Scientist: A lone phenylalanine lies among the charged and aliphatic residues of this largely helical site on a Pseudomonas lactoylglutathione lyase-like lyase.

The target is: MIGYVMIGSNDIKKSRRFYDPLMKFLGAAPKATASDERVAYVPAGGSPVLALTRPYNGEPASAGNGTMIALPVASRSLVEEAYALVLSLGAVDDGAPGVRSDGVNSFYSCYFRDTVGNKLCICHFG

The starting 93-residue minibinder is: SEDEKYEEFSEAMEELRKEEKKEAEKVLDKVDNGEEIDPEEVAEKLEKTFKKYLKAAKKYYDDEDFDEEEAVKNFRNAFVKAFIIMVKRRRAQ

Structure prediction before any mutation:
Amino acid sequence: MIGYVMIGSNDIKKSRRFYDPLMKFLGAAPKATASDERVAYVPAGGSPVLALTRPYNGEPASAGNGTMIALPVASRSLVEEAYALVLSLGAVDDGAPGVRSDGVNSFYSCYFRDTVGNKLCICHFG
Amino acid sequence: SEDEKYEEFSEAMEELRKEEKKEAEKVLDKVDNGEEIDPEEVAEKLEKTFKKYLKAAKKYYDDEDFDEEEAVKNFRNAFVKAFIIMVKRRRAQ
């Protein structure tokens, strides 16, 4: 079970332009630190599920090659809504909504990169 | 205020999603009846509500680098693309 995912950011305010509306769509609200160097996204009554941070080591953040973050939604229609949302927020399209298989499971998903190159997926298992 | 600005942003986002859903339902009804669809025309109808969302978002982020013209352009292009995909999926049923 994954507790939460951390994404490095070189400009928290700009990253929030992308992630605040996406995470609101997914049901999580932002909680920023006083310094605005970190933001956690927290569902109502829950624990953080995704966070943005300036890298602790002081080096520039970069996308991790071969890493993808999949974010589930309750329907195929919501996958399509999320796709339109992230493209309007400046995401780079990396796969329009459609049925996919990994040889074992079948799901409905779209793929995109955020404004700094992190790969994400919005998916529905059904 | 940060809570108030977030609530305004959240409300504007929900209004936009509701209107997008309503327009999508109209489009799918037209598809089911074999009628023509103009995605640019549908995007134009939603642009007013998107600008209301954008106003709330700008207040919430308090961001001097926020390019409103580019955001509208991105919305229009993204919506048209997503709508075309939705129509193709419906026709394949």
């Amino acid at each position: 079970m994954i507790g939460y995912v951390m994404i490095g950011s070189n400009d928290i305010k700009k990253s929030r332009r992308f992630y605040d509306p996406l995470m609101k769509f997914l049901g999580a609200a932002p909680k920023a630190t006083a310094s605005d160097e970190r933001v956690a996204y927290v569902p109502a009554g829950g624990s953080p599920v995704l966070a943005l941070t300036r890298p602790y080591n002081g080096e520039p953040a970069s996308a991790g090659n071969g890493t993808m973050i999949a974010l589930p939604v309750a329907s195929r229609s919501l996958v399509e809504e999320a796709y339109a949302l992230v493209l309007s927020l400046g995401a780079v399209d990396d796969g329009a909504p459609g049925v996919r298989s990994d040889g074992v499971n079948s799901f409905y998903s779209c793929y995109f990169r955020d404004t700094v190159g992190n790969k994400l997926c919005i998916c529905h298992f059904g | 205020s940060e809570d108030e600005k977030y609530e305004e942003f959240s409300e504007a986002m929900e209004e936009l999603r509701k209107e997008e859903k309503k327009e999508a339902e109209k489009v799918l009804d037209k598809v089911d009846n074999g009628e023509e669809i103009d995605p640019e025309e549908v995007a134009e109808k939603l642009e007013k509500t998107f600008k209301k969302y954008l106003k709330a978002a700008k207040k919430y982020y308090d961001d001097e680098d926020f390019d409103e013209e580019e955001a509208v352009k991105n919305f229009r292009n993204a919506f048209v693309k997503a709508f075309i995909i939705m129509v193709k999926r419906r026709r394949a049923q």

Colleague: Every structure and binding outcome here is computed, with nothing measured. Substitutions go into the template, meaning the best binder so far.

Scientist: Binder Met13, in helix 1, rests on target Pro21, Lys24 and Phe25. Binder Tyr61, in helix 2, meets target Arg16, Arg17 and Asp20. If I introduce arginine in place of Met13 and histidine in place of Tyr61, does binding go down?

Colleague: Yes, predicted binding drops sharply, leaving no reliable pose. Both positions may need nonpolar surface, though their effects can't be separated.

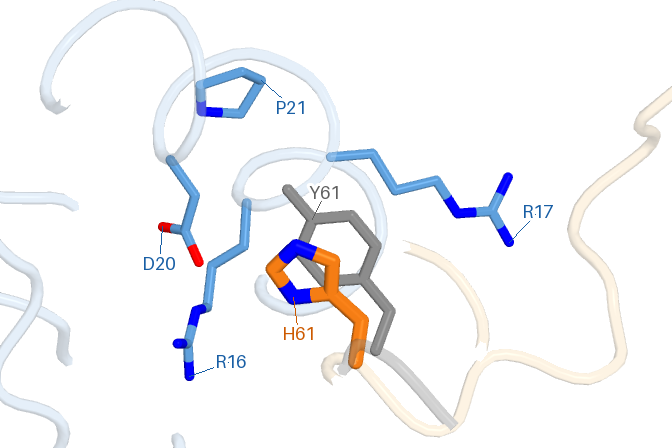
Histidine (orange) in place of Tyr61 (gray), overlaid on the earlier pose, with target Arg16, Arg17, Asp20 and Pro21 (blue). In every panel, a dashed line is a polar contact in that particular model; only those that persist from model to model count as bonds in the text.

Scientist: In helix 1, Tyr6 touches target Ala29 and Pro30, and Glu14 pairs with target Lys24. Tag proline in place of Tyr6 plus aspartate in place of Glu14: better, worse or tie.

Colleague: Worse, with an uncertain predicted pose. Proline may disturb the helix, but the shorter acid could contribute.

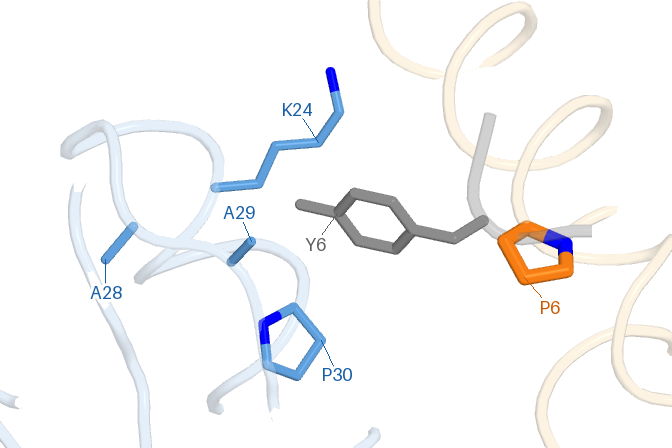
Proline in place of Tyr6, near target Lys24, Ala29 and Pro30.

Scientist: Take tyrosine in place of Asp63, glutamate in place of Phe66, glutamine in place of Asn74 and asparagine in place of Lys81. In the loop, Asp63 pairs with target Arg17, and Phe66 has no steady partner. In helix 3, Asn74 grazes target Ser88, and Lys81 pairs with target Asp93. Is recognition compromised?

Colleague: Yes, predicted recognition suffers, and no dependable pose emerges. Removing salt bridges is one possible cause.

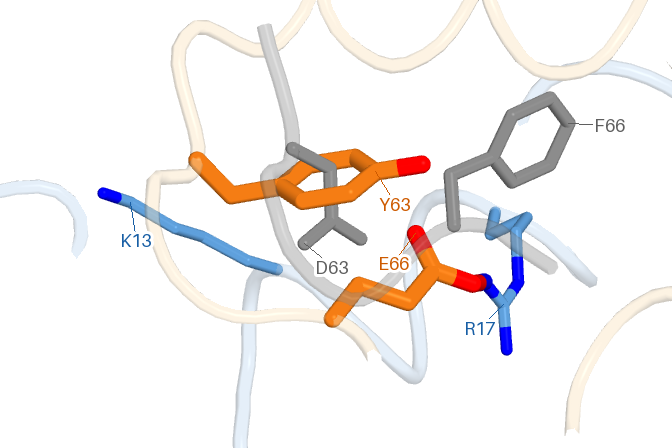
Tyrosine in place of Asp63 and glutamate in place of Phe66, near target Lys13 and Arg17.

Scientist: The binder's own Arg17, in helix 1, meets target Phe25 and Glu81. Its Tyr60, in helix 2, hydrogen-bonds to target Arg16 and Asp20, and its loop Asp65 skims target Lys14 and Arg17. Would aspartate in place of Arg17, glutamate in place of Tyr60, alanine in place of Asp65 and valine in place of Asn74 make a stronger or weaker candidate?

Colleague: Much weaker, it seems, with no convincing modelled pose. The new acids may repel target Glu81 and Asp20.

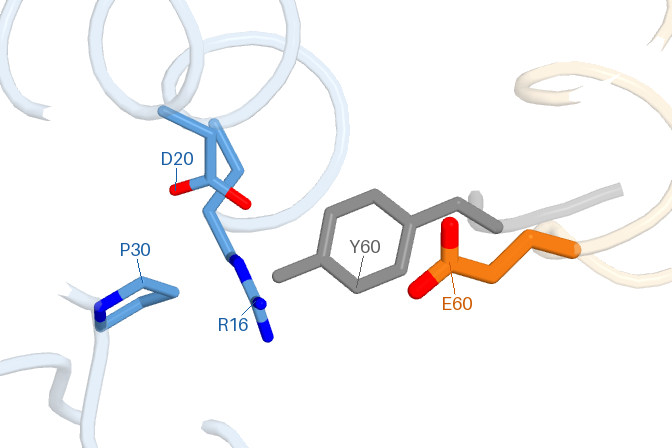
Glutamate in place of Tyr60, overlaid on the earlier pose, with target Arg16, Asp20 and Pro30.

Scientist: Binder Tyr61 also hydrogen-bonds to the backbone of target Arg16. With phenylalanine in place of Tyr61, does binding go down?

Colleague: No, predicted binding rises greatly, and this becomes the template. The hydrogen bond goes, but the ring keeps its neighbours and adds target Pro21. It probably settles better without a hydroxyl to accommodate.

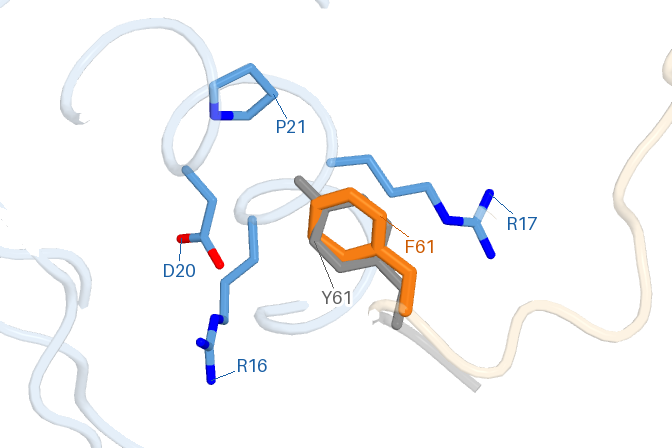
Phenylalanine in place of Tyr61, near target Arg16, Arg17, Asp20 and Pro21.

Scientist: In helix 1, Phe9 touches target Pro21, and Ser10 touches target Lys24. Tag methionine in place of each of Tyr6, Phe9 and Phe61, plus aspartate in place of Ser10: better, worse or tie.

Colleague: Far worse, without a trustworthy predicted pose. Flexible chains may replace flat rings poorly, though no single substitution can be blamed.

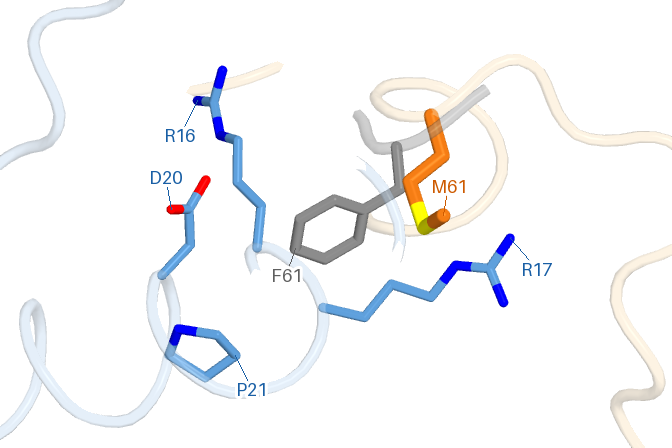
Methionine in place of Phe61, overlaid on the earlier pose, with target Arg16, Arg17, Asp20 and Pro21.

Scientist: Binder Arg17 forms a salt bridge with target Glu81, and Ala82, in helix 3, touches target Tyr83 and Ala84. Does methionine in place of Arg17 with tyrosine in place of Ala82 compromise recognition?

Colleague: No, predicted recognition improves, and both carry forward. Met17 lies against target Phe25, Glu81 and Leu85, and Tyr82 against target Tyr83 and Leu87. Broader nonpolar packing plausibly outweighs the lost bridge.

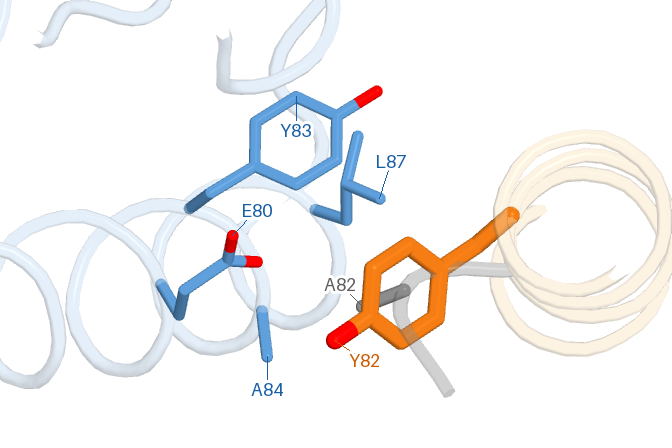
Tyrosine in place of Ala82, near target Glu80, Tyr83, Ala84 and Leu87.

Scientist: Leu16, in binder helix 1, brushes target Ser88, and Phe66 now touches target Arg17. Is tyrosine in place of Leu16 with tryptophan in place of Phe66 stronger or weaker?

Colleague: Neither; the predictions look equivalent, so the template stays. Tyr16 hydrogen-bonds to target Ser88, and Trp66 keeps the arginine contact. Binder Glu20 loses its own bond to that serine, suggesting an even trade.

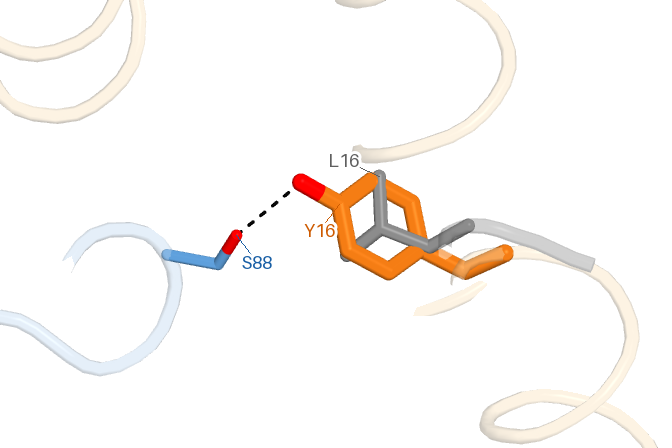
Tyrosine in place of Leu16, near target Ser88.

Scientist: Binder Asp63 and Phe66 both engage target Arg17. If I introduce glutamine in place of Asp63 and valine in place of Phe66, does binding go down?

Colleague: Yes, modelled binding drops and the pose shifts. Gln63 still touches the arginine, while Val66 loses steady contact. The missing salt bridge may contribute.

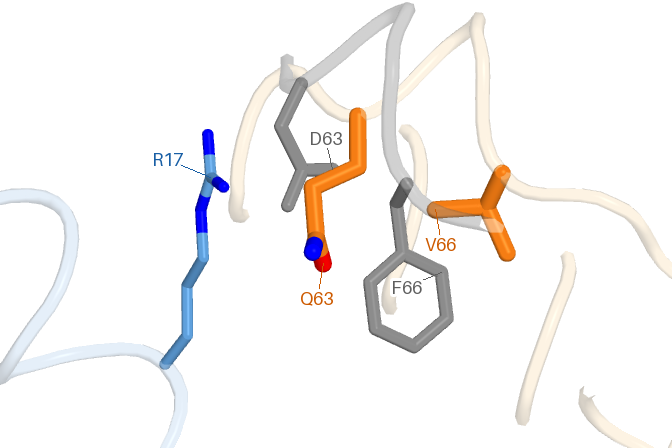
Glutamine in place of Asp63 and valine in place of Phe66, near target Arg17, with the old binder overlaid on the new pose.

Scientist: In helix 3, Phe75 rests on target Ser88, and Arg89 bonds to target Glu80 and the Pro97 backbone. Tag tyrosine in place of Phe9, asparagine in place of Phe66, alanine in place of Phe75 and isoleucine in place of Arg89: better, worse or tie.

Colleague: A predicted tie, so none is kept. Tyr9 hydrogen-bonds to target Asp20, Ala75 still touches target Ser88, and Ile89 meets target Pro97. The new bond may help offset lost interactions at binder positions 66 and 89.

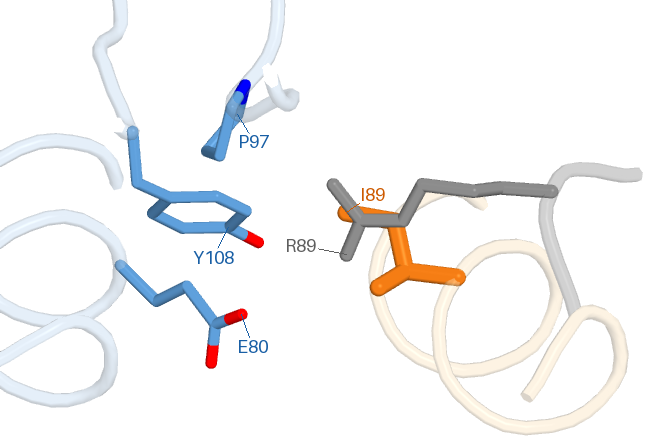
Isoleucine in place of Arg89, near target Glu80, Pro97 and Tyr108.

Scientist: Does alanine in place of Phe75 alone, removing the ring from target Ser88, compromise recognition?

Colleague: Yes, severely, in the prediction. Ala75 retains the serine contact, but binder Glu20 loses target Ala84 and Ser88, and binder Met13 loses target Leu85. The previous variant's other substitutions apparently compensate for the ring.

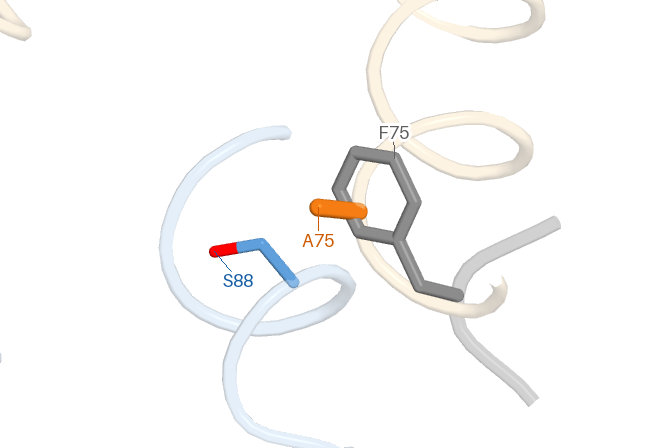
Alanine in place of Phe75, near target Ser88.

Scientist: The template retains those helix 1 contacts. Would leucine in place of Met13, isoleucine in place of Glu20, alanine in place of Phe75 and lysine in place of Arg89 be stronger or weaker?

Colleague: Stronger, by prediction, and all four enter the template. Leu13 covers target Pro21, Lys24 and Leu85, and Ile20 touches target Ala84. Lys89 keeps the bridge to target Glu80 and hydrogen-bonds to target Tyr108. Removing an acid near target Glu81 may help, but the credit belongs to the combination.

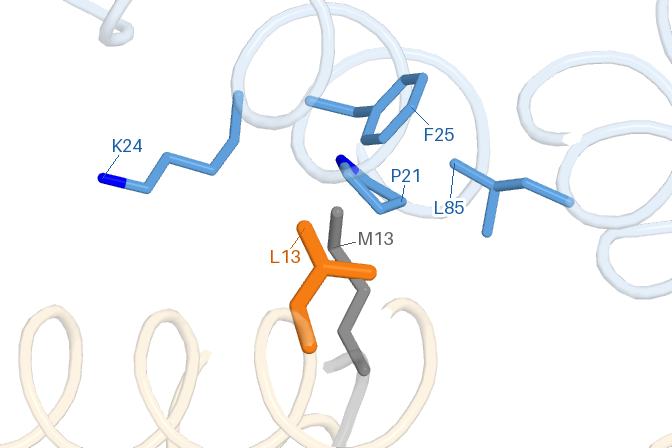
Leucine in place of Met13, near target Pro21, Lys24, Phe25 and Leu85.

Scientist: Binder Asp65 only grazes target Arg17. With phenylalanine in place of Asp65, does binding go down?

Colleague: No, predicted binding holds steady, and the template stays. The ring finds no lasting partner, so this loop position seems peripheral.

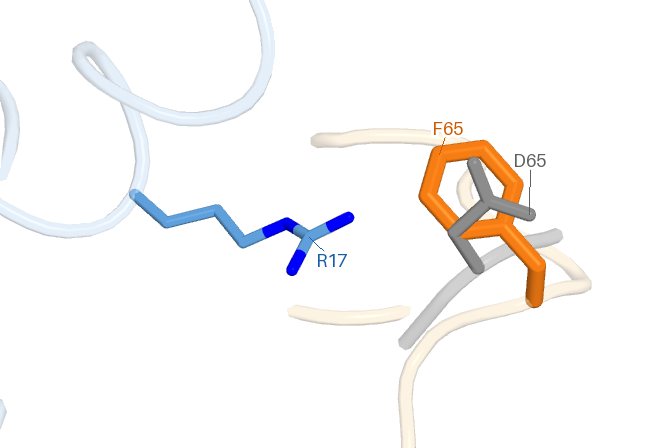
Phenylalanine in place of Asp65, near target Arg17.

Scientist: Take glutamate in place of Ser10, tryptophan in place of Met17, and tyrosine in place of both Asn74 and Lys89. Asn74 now hydrogen-bonds to the target backbone at Leu87 and Ser88; the others sit as described. Better, worse or tie?

Colleague: Far worse, as computed. Yet Glu10 pairs with target Lys24, Trp17 hydrogen-bonds to target Glu81, and Tyr74 to the backbone of target Ala91. Losses may outweigh these gains: Trp17 misses target Leu85, and Tyr89 exchanges target Glu80 and Tyr108 for Pro97.

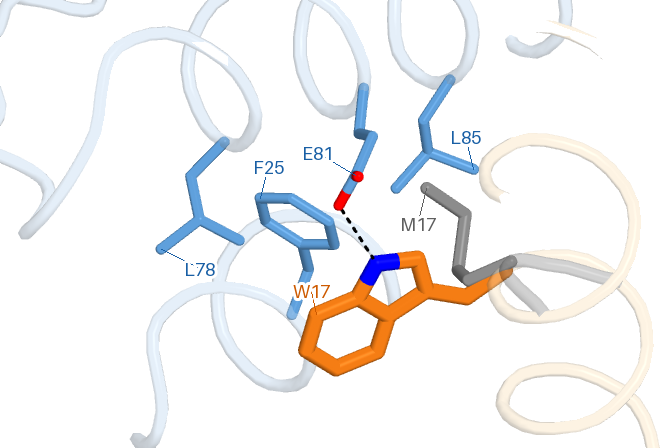
Tryptophan in place of Met17, near target Phe25, Leu78, Glu81 and Leu85.

Scientist: In helix 2, Phe50 touches target Ser88, and Tyr53 skims target Pro21 and Leu89. Does isoleucine in place of Phe50 with histidine in place of Tyr53 compromise recognition?

Colleague: Yes, predicted recognition suffers badly. Neither replacement holds a target contact, and the binder shifts. The original rings may brace its helices in position.

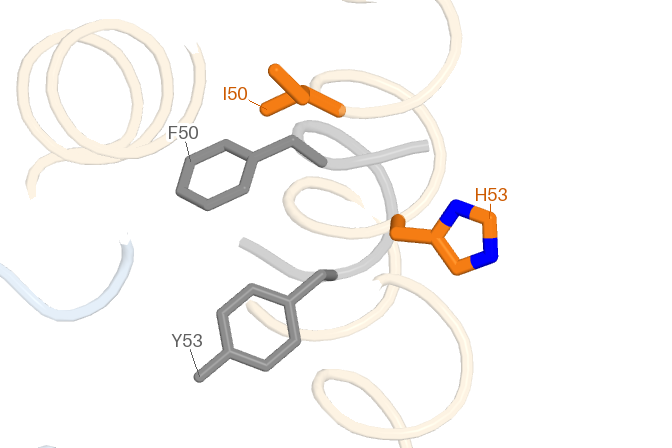
Histidine in place of Tyr53 and isoleucine in place of Phe50, with the old binder overlaid on the new pose.

Scientist: Binder Tyr6 rests on target Pro30. Is asparagine in place of Tyr6 stronger or weaker?

Colleague: Neither; predicted binding seems equivalent, and the template stays. Asn6 hydrogen-bonds to target Lys24 instead, suggesting that this ring is dispensable.

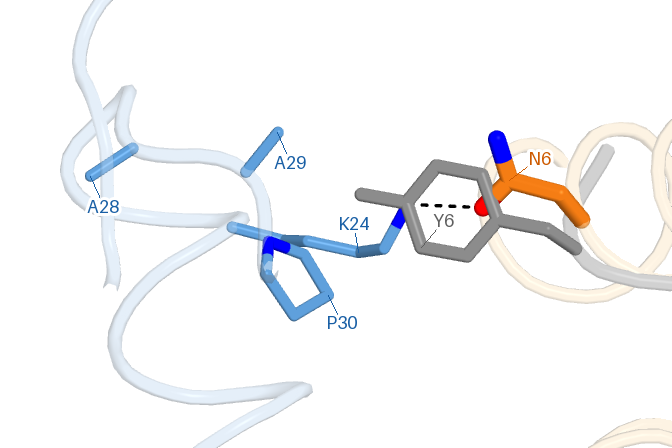
Asparagine in place of Tyr6, near target Lys24, Ala29 and Pro30.

Scientist: Binder Glu14 pairs with target Lys24. If I introduce aspartate in place of Glu14, does binding go down?

Colleague: No, it holds steady in the model, so Glu14 stays. The shorter acid keeps the salt bridge, which points toward proline as the trouble in the earlier pairing, although the template differs.

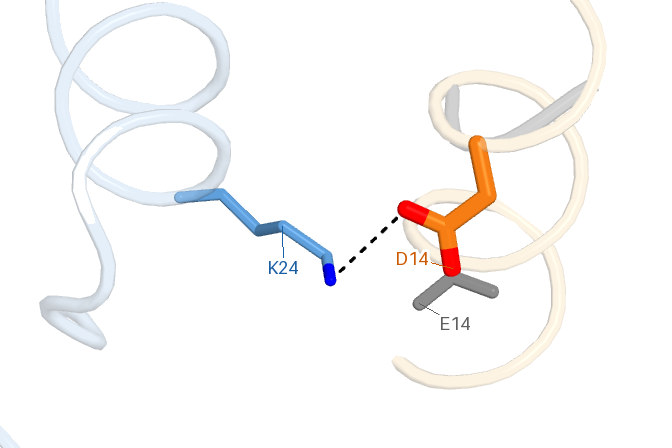
Aspartate in place of Glu14, near target Lys24.

Scientist: Binder Tyr60 still hydrogen-bonds to target Arg16 and Asp20. Tag aspartate in place of Tyr60: better, worse or tie.

Colleague: Far worse, by prediction. Asp60 holds no contact, and the pose moves. It probably lacks tyrosine's reach and is repelled by target Asp20, consistent with the earlier variant carrying glutamate there.

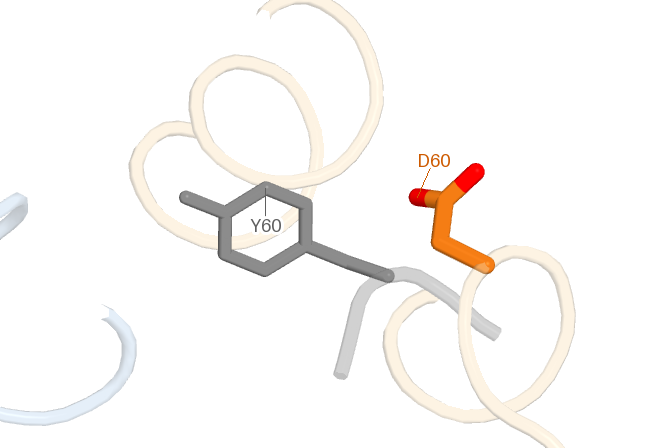
Aspartate in place of Tyr60, with the old binder overlaid on the new pose.

Scientist: Which design comes out best overall?

Colleague: The template carrying Leu13, Met17, Ile20, Phe61, Ala75, Tyr82 and Lys89. It is predicted to bind far better than the starting design, with a confidently modelled interface.

Its sequence is: SEDEKYEEFSEALEELMKEIKKEAEKVLDKVDNGEEIDPEEVAEKLEKTFKKYLKAAKKYFDDEDFDEEEAVKNARNAFVKYFIIMVKKRRAQ

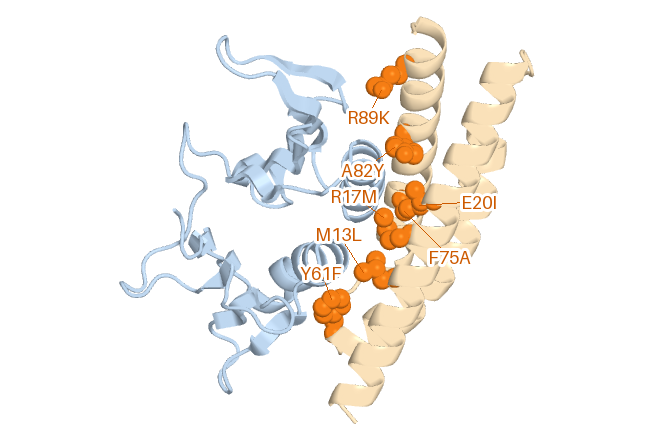
The final complex, with the target pale blue, the binder pale orange and side chains differing from the start as orange spheres.

Scientist: So what does this target want from a binder?

Colleague: The predictions favor two binder rings beside target Arg16 and Asp20: a hydrogen-bonding tyrosine at 60 and a phenylalanine at 61. Single substitutions support both.

Evidence from combinations favors nonpolar binder residues at 13, 17 and 20 over the target's Pro21, Phe25, Ala84 and Leu85 patch, tyrosine at 82 against target Tyr83, and keeping binder Phe50 and Tyr53. Around these, binder Glu14, Asp63, Lys81 and Lys89 complement target Lys24, Arg17, Asp93 and Glu80, respectively.

Binder positions 6, 14 and 65 tolerate some change. The predictions disfavor an acid at 60, shrinking Phe75 without compensating substitutions and, less certainly, proline in helix 1 or stripping the loop of its hold on target Arg17.